User: How does this starting antibody Fv sit on its target, a HigA family addiction module antitoxin from Erwiniaceae?

Target: MNYPRKSPHPGRYIAEEMPELQLDKVTLAERLGISVDQLDSLINGCSDVTPTLAVKLAETIGSTPEMWMRLQQSYTASHS

Starting design: VH: EVQLVESGGGLVQPGGSLRLSCAASGFDFSLYYMHWVRQAPGKGLEWVASISSNGDFTSYADSVKGRFTISADTSKNTAYLQMNSLRAEDTAVYYCARYDDDYSDYWGQGTLVTVSS VL: DIQMTQSPSSLSASVGDRVTITCRASQSIFSELAWYQQKPGKAPKLLIYSASNLQSGVPSRFSGSRSGTDFTLTISSLQPEDFATYYCQQDLDDPFTFGQGTKVEIK

The predicted pose of the binder on its target:
Amino acid sequence: MNYPRKSPHPGRYIAEEMPELQLDKVTLAERLGISVDQLDSLINGCSDVTPTLAVKLAETIGSTPEMWMRLQQSYTASHS
Amino acid sequence: EVQLVESGGGLVQPGGSLRLSCAASGFDFSLYYMHWVRQAPGKGLEWVASISSNGDFTSYADSVKGRFTISADTSKNTAYLQMNSLRAEDTAVYYCARYDDDYSDYWGQGTLVTVSS
Amino acid sequence: DIQMTQSPSSLSASVGDRVTITCRASQSIFSELAWYQQKPGKAPKLLIYSASNLQSGVPSRFSGSRSGTDFTLTISSLQPEDFATYYCQQDLDDPFTFGQGTKVEIK
Repeated sequence: MNYPRKSPHPGRYIAEEMPELQLDKVTLAERLGISVDQLDSLINGCSDVTPTLAVKLAETIGSTPEMWMRLQQSYTASHS
Repeated sequence: EVQLVESGGGLVQPGGSLRLSCAASGFDFSLYYMHWVRQAPGKGLEWVASISSNGDFTSYADSVKGRFTISADTSKNTAYLQMNSLRAEDTAVYYCARYDDDYSDYWGQGTLVTVSS
Repeated sequence: DIQMTQSPSSLSASVGDRVTITCRASQSIFSELAWYQQKPGKAPKLLIYSASNLQSGVPSRFSGSRSGTDFTLTISSLQPEDFATYYCQQDLDDPFTFGQGTKVEIK
């Protein structure tokens, strides 16, 4: 399913959720099992959400692993 | 001025078909996604179907999947909802809405579909 | 599917009252939530998009807020033209579900 107009990179939602959850980058990166540099790359739209990362995002931020993968797939389809 | 005008509603027997039209003016239809949303008498709003700006992507509520087909003719700035195998529970006012920046910012006036013997 | 639980189903209020309507999403929808107003016999009208942004032409007495998966529409001082039914809708993923609506009536 590829629905949203402009299909934002999943990193936009990661960045938007950090203040809502009161998480800084260091804490979030630790919970996701990635480096701060890897988190910056995601937030800036420079790297993809993988299936493994989608599970961690769902556990840490919310939504579901399937939703995180759909967001990534929609972005990739819109920006290829 | 942005306008959406639905037409094609009416009375139809169960199992019958209707085609609804949503004529758009005041904007380039091909640059937007369109929703069909319905409202049964005295009830709330229910999303029915959507179509992407280029016509390539469609999605449907489970209640209408396989029976309804959304389409678009960009040369006429018009979206369509082909409704087949109609049932009594499809009775509703059907609205079309323009989907701008992730939200439905303009709605038509609605067209009534009544499915009854 | 993402369910939107809206409360209350109806409320009675007087002109000048502060009115609060809530929606809760069954999972995170981030800030992808809109609020609509509908008067009898009319199409819905967009009030708030992205949880908290006021649509152009909507009076500033309307506001929206988010706390996690809980979303709130507030009317700071109810006016006679605000007696209507209000709906939330999530726009993150299909099916793009609405709350069941809140009817705001004259007390």

Advisor: All structures and binding outcomes here are computed, not measured. Numbering is sequential along each chain; binder residues carry VH or VL, and unlabelled ones are the target's.

VH Tyr33 lies against the N-terminal loop at Tyr3, Pro4 and Arg5, while VH Asp100 and VH Asp101 form salt bridges with Arg5 and Lys6. On the helices, VL Phe30 contacts Tyr13, Glu17, Trp68 and Leu71, and VL Leu92 meets Met67.

User: Is predicted binding worse or better with VH tyrosine 33 to tryptophan?

Advisor: Neither; about unchanged. The larger ring keeps Tyr3 and Pro4 but loses Arg5, and the pose shifts, bringing VH Phe57 against Tyr3. The starting design remains the parent.

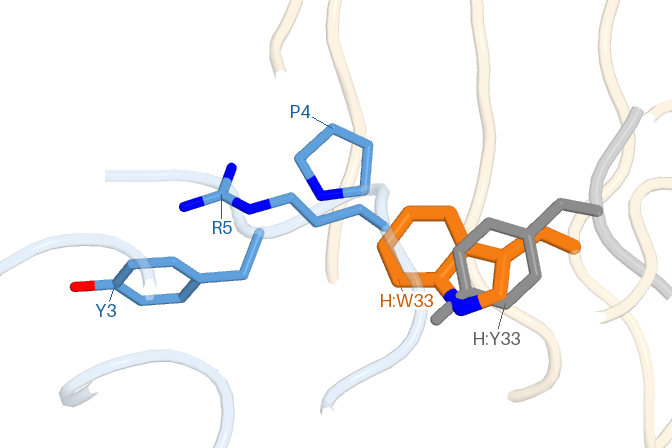
VH tyrosine 33 to tryptophan beside Tyr3, Pro4 and Arg5, with the old side chain gray, the new orange and target residues blue. Dashes in these pictures mark polar contacts in a single prediction; only those that persist from model to model count as bonds in the text.

User: Judge VL serine 28 to tyrosine: does predicted binding drop?

Advisor: No, it climbs. Serine in this CDR-L1 position reaches only Gly62 and Ser63. In a shifted pose, tyrosine adds packing against Glu17 and Ile61, and hydrogen bonds to Glu17 and the Ile61 backbone. A long ring with a polar tip seems to suit this partly polar patch. This variant becomes the parent.

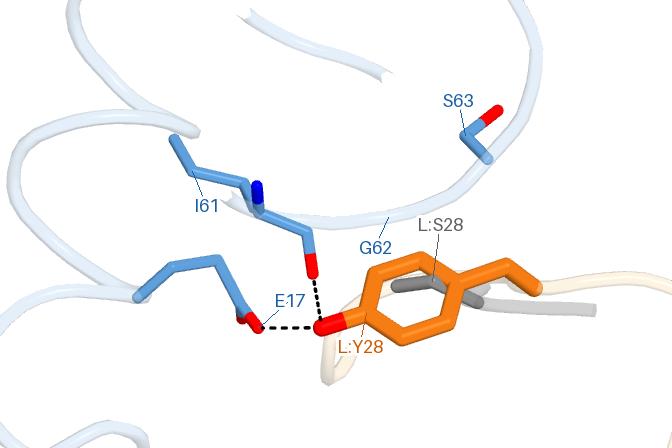
VL serine 28 to tyrosine, with Glu17, Ile61, Gly62 and Ser63.

User: Is VL leucine 92 to tyrosine predicted to bind more strongly than the parent?

Advisor: No, far more weakly. Leucine in CDR-L3 rests against Tyr13 and Met67. Tyrosine keeps Met67 but trades Tyr13 for Leu71 as the pose moves, suggesting a poor fit for the bulkier, more polar ring.

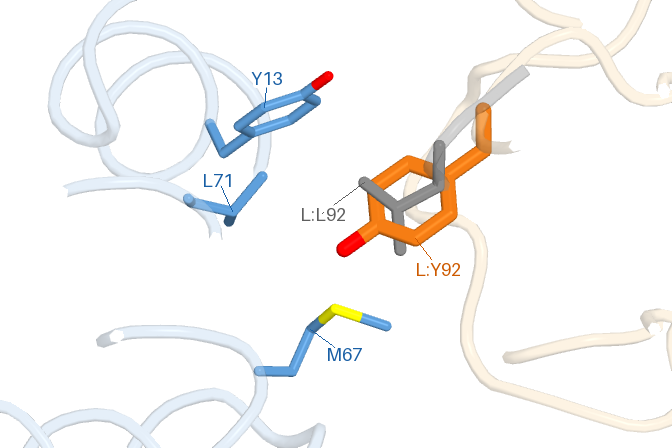
VL leucine 92 to tyrosine, with Tyr13, Met67 and Leu71.

User: Categorise the predicted effect of VL glutamine 27 to alanine with VL tyrosine 28 to tryptophan.

Advisor: Affinity-neutral in the model. VL Gln27 only grazes Met67, so alanine gives up little. Tryptophan loses Ile61 but retains Gly62, Ser63 and a hydrogen bond to Glu17, perhaps enough to stand in for tyrosine. The parent stays.

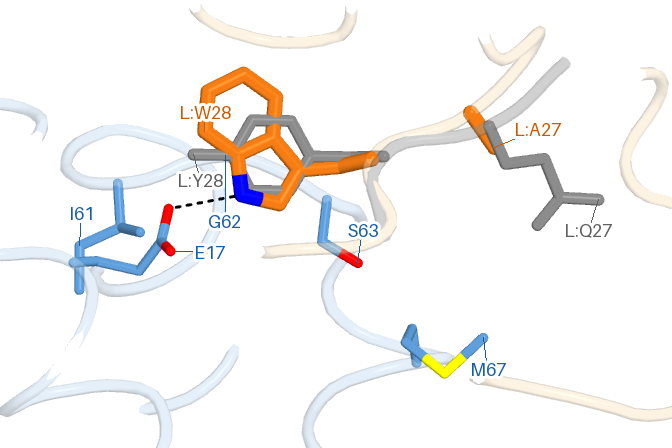
VL glutamine 27 to alanine and tyrosine 28 to tryptophan, with Glu17, Ile61, Gly62, Ser63 and Met67.

User: Is the design expected to bind worse after VH aspartate 100 to glycine?

Advisor: No, about the same. In this parent the CDR-H3 aspartate merely brushes Arg5, so there is probably little to lose. The mutation is not kept.

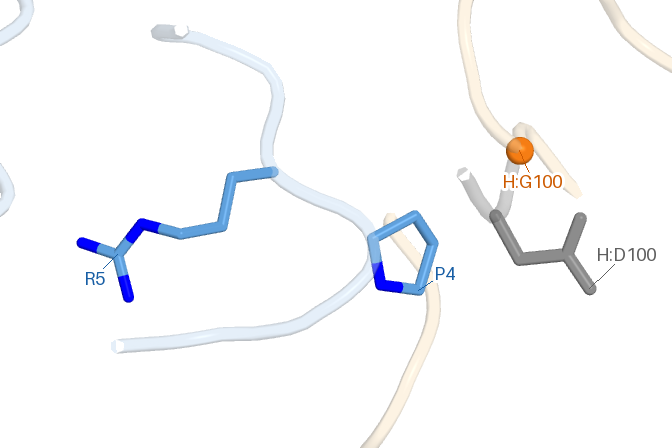
VH aspartate 100 to glycine, with Pro4 and Arg5.

User: What's the predicted verdict on VH leucine 31 to methionine with VH aspartate 100 to serine?

Advisor: Indifferent: no real change. Methionine skims Asn2 and Pro4, where leucine has no lasting contact, and serine gives up the faint Arg5 contact. Both positions look peripheral, and neither mutation carries forward.

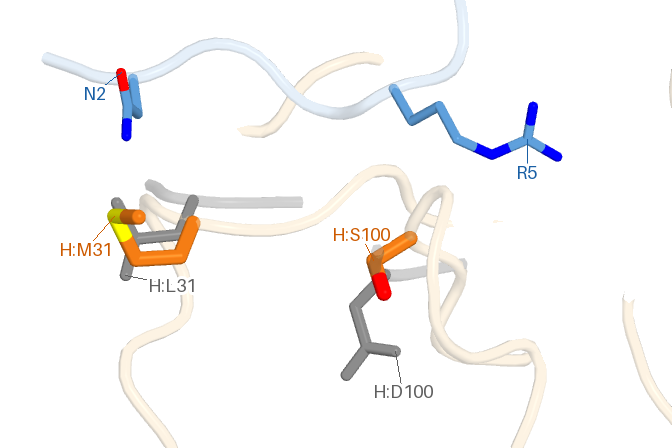
VH leucine 31 to methionine and aspartate 100 to serine, with Asn2 and Arg5.

User: Does predicted binding worsen or improve with VH tyrosine 33 to tryptophan plus VH aspartate 102 to glycine?

Advisor: Neither. With the pose shifting, tryptophan meets Pro4 and Arg5 in place of tyrosine's current partner, Lys6. Glycine just grazes Arg5, replacing an aspartate with no steady partner. The exchange appears even, and the parent stands.

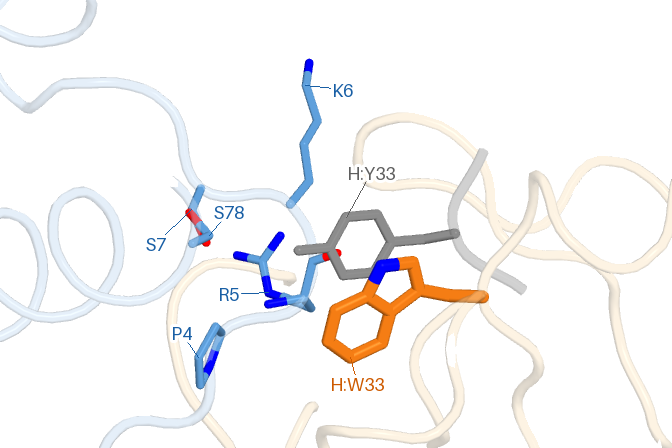
VH tyrosine 33 to tryptophan, with Pro4, Arg5 and Lys6.

User: Judge VH tyrosine 32 to aspartate, VH aspartate 101 to glutamate, VH tyrosine 103 to threonine and VL glutamine 27 to tryptophan together: does predicted binding drop?

Advisor: Yes, it drops. Glutamate gains a salt bridge to Arg5 and tryptophan leaves Met67 for Thr64, while VH positions 32 and 103 make no stable contact before or after. The pose moves, but these contacts don't explain the loss.

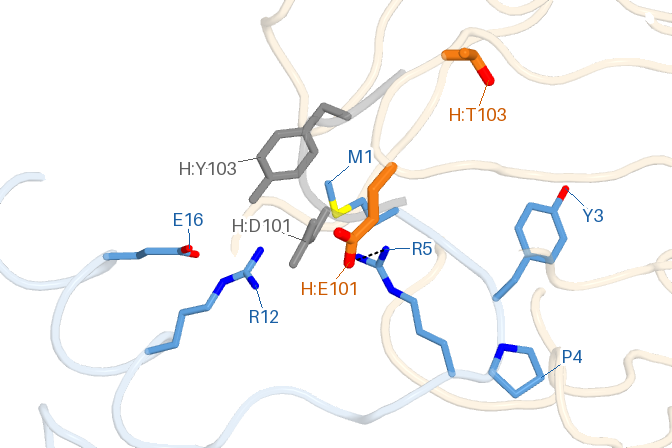
VH aspartate 101 to glutamate and tyrosine 103 to threonine, with Tyr3, Pro4, Arg5 and Arg12.

User: Is VL phenylalanine 30 to threonine with VL glutamate 32 to methionine a stronger binder in the model?

Advisor: No, far weaker. The parent's phenylalanine lies among Tyr13, Glu17, Trp68 and Leu71, and its glutamate touches Tyr13 near the like-charged Glu16. The variant cannot be placed reliably, so its contacts are unknown. Losing a ring from that largely hydrophobic patch could matter, but neither mutation is isolated.

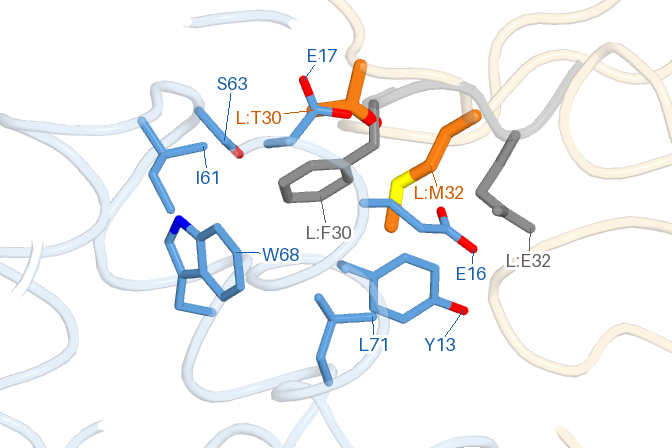
VL phenylalanine 30 to threonine and glutamate 32 to methionine, with Tyr13, Glu16, Glu17, Trp68 and Leu71.

User: How would you categorise VL aspartate 94 to glycine?

Advisor: Affinity-neutral, as predicted by the model. Neither residue holds a contact with the target here, so the parent is retained.

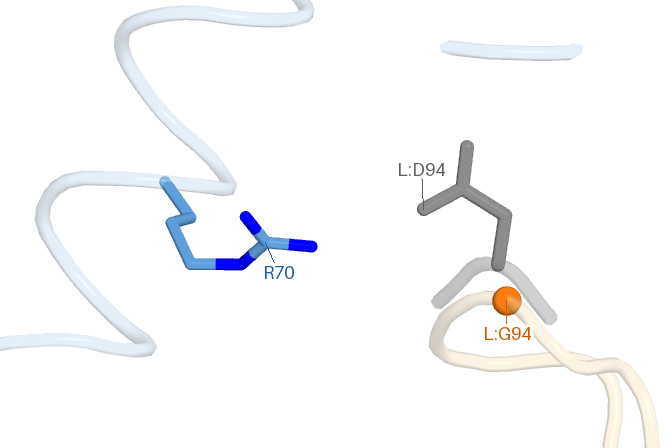
VL aspartate 94 to glycine, with Arg70.

User: Is predicted binding worse than the parent's after VH tyrosine 33 to tryptophan with VL serine 31 to arginine?

Advisor: No, it is better. Tryptophan swaps Lys6 for Pro4. Where serine only brushes Glu17, arginine lies along Glu16 and hydrogen bonds to its backbone. A positive side chain plausibly suits this acidic helix, though arginine is never tried alone. Both mutations enter the new parent.

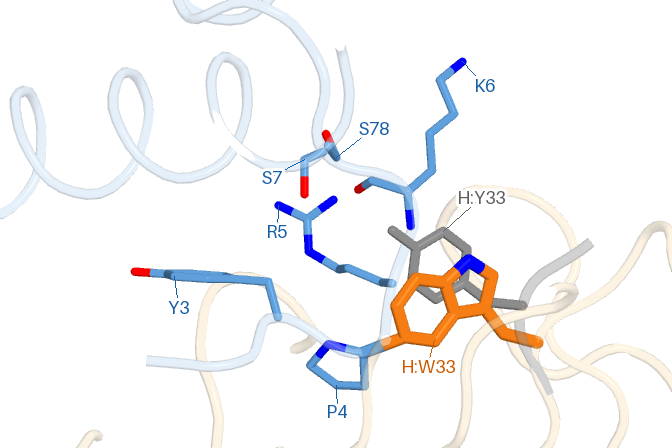
VH tyrosine 33 to tryptophan, with Tyr3, Pro4, Arg5 and Lys6.

User: What's the modelled verdict on VL leucine 92 to phenylalanine?

Advisor: Unfavorable: weaker predicted binding. The ring keeps Tyr13 and Met67 and adds Leu71, but neighboring VL Asp93 loses Met67. Since tyrosine also fares poorly, ring shape or bulk is a likelier problem than the hydroxyl alone.

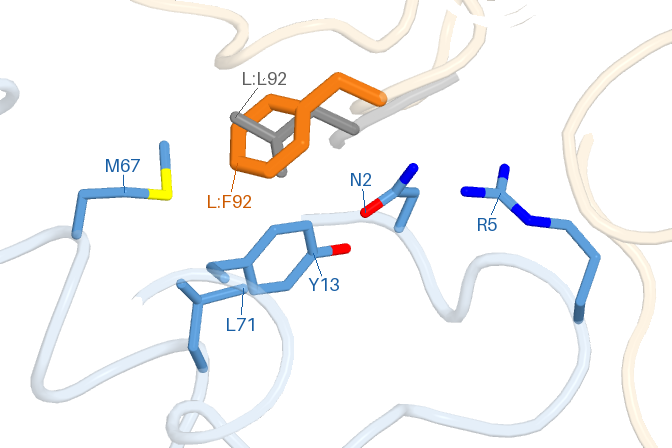
VL leucine 92 to phenylalanine, with Tyr13, Met67 and Leu71.

User: Is predicted binding worse or better with VH serine 59 to tyrosine, VH tyrosine 99 to aspartate, VH tyrosine 103 to glycine and VL phenylalanine 96 to leucine?

Advisor: Better. VH Asp99 replaces ring packing on Arg5 with a salt bridge, and VL Asp91 gains another. From previously unengaged positions, VL Leu96 meets Arg5, and VH Tyr59 contacts Tyr3 and Arg5 and hydrogen bonds to the Tyr3 backbone. VH position 103 stays out of contact. Surrounding Arg5 with acidic and nonpolar groups probably helps, though no single mutation can be credited. All four join the parent.

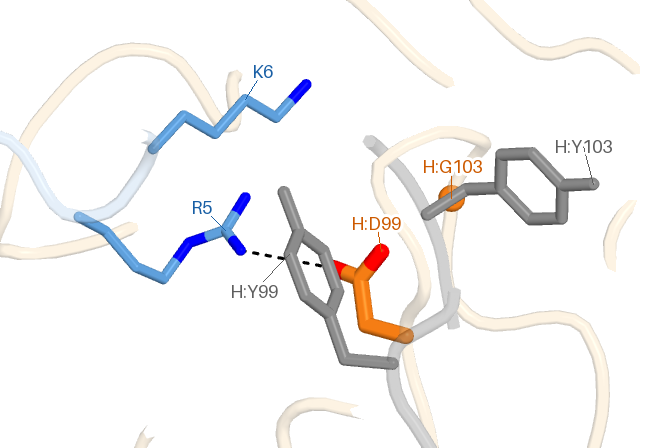
VH tyrosine 99 to aspartate and tyrosine 103 to glycine, with Arg5 and Lys6.

User: Judge VH histidine 35 to phenylalanine, VL tyrosine 28 to leucine, VL phenylalanine 30 to asparagine and VL aspartate 93 to threonine: does predicted binding drop?

Advisor: Yes, steeply. VH position 35 still touches Arg5, but VL Leu28 loses Ile61, Gly62 and the Glu17 hydrogen bond. VL Asn30 bonds to Glu17 yet abandons Ser63, Trp68 and Leu71. VL Thr93 reduces the Arg70 salt bridge to a hydrogen bond. Any of these losses may contribute.

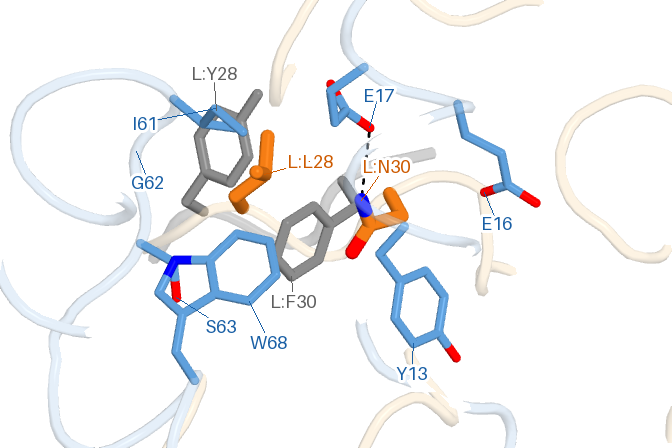
VL phenylalanine 30 to asparagine and tyrosine 28 to leucine, with Tyr13, Glu17, Ile61, Gly62, Ser63 and Trp68.

User: Is predicted binding stronger with VH tryptophan 33 to tyrosine, VL tyrosine 28 to isoleucine, VL leucine 92 to asparagine and VL leucine 96 to tyrosine?

Advisor: No, much weaker. VH position 33 and VL position 96 both lose Arg5. Isoleucine gives up Ile61 and cannot hydrogen bond to Glu17 through its side chain, while asparagine loses Tyr13 and only skims Met67 and Leu71. The cost may be spread across both the loop and the helices.

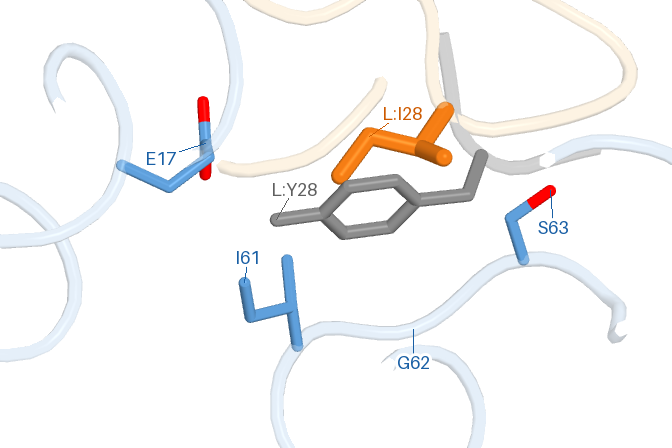
VL tyrosine 28 to isoleucine, with Glu17, Ile61, Gly62 and Ser63.

User: Which design is best overall?

Advisor: The parent carrying VH Trp33, VH Tyr59, VH Asp99, VH Gly103, VL Tyr28, VL Arg31 and VL Leu96. It is predicted to bind far better than the start, with a confidently modelled interface.

Final design: VH: EVQLVESGGGLVQPGGSLRLSCAASGFDFSLYWMHWVRQAPGKGLEWVASISSNGDFTYYADSVKGRFTISADTSKNTAYLQMNSLRAEDTAVYYCARDDDDGSDYWGQGTLVTVSS VL: DIQMTQSPSSLSASVGDRVTITCRASQYIFRELAWYQQKPGKAPKLLIYSASNLQSGVPSRFSGSRSGTDFTLTISSLQPEDFATYYCQQDLDDPLTFGQGTKVEIK

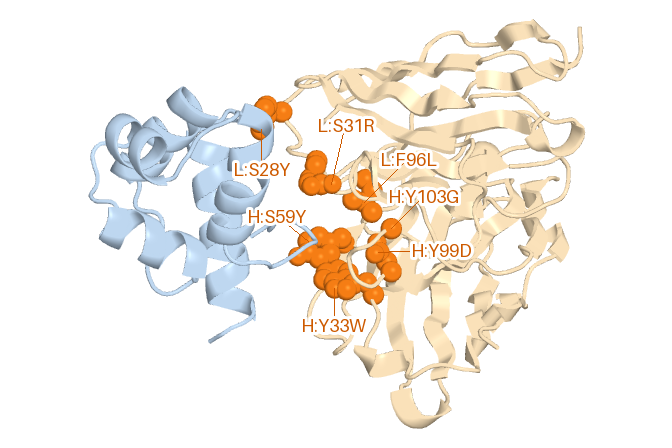
The final complex, with the target pale blue, the binder pale orange and side chains that differ from the start as orange spheres.

User: What does this target want from a binder?

Advisor: Along the basic N-terminal loop, the predictions favor acidic partners backed by packing. VH Asp99 and VL Asp91 pair with Arg5, while VH Trp33, VH His35, VH Tyr59 and VL Leu96 surround it. VH Asp101 engages Lys6 and Arg12.

On the helices, they favor a hydrogen-bonding aromatic at VL 28 for Glu17, phenylalanine at VL 30 against Tyr13, Trp68 and Leu71, and leucine at VL 92 against Tyr13 and Met67. VL Arg31 beside Glu16 and VL Asp93 opposite Arg70 complete the face.

They argue against aromatic rings at VL 92 and, less certainly because other mutations come along, against aliphatic residues at VL 28 or small polar ones at VL 30 and VL 92.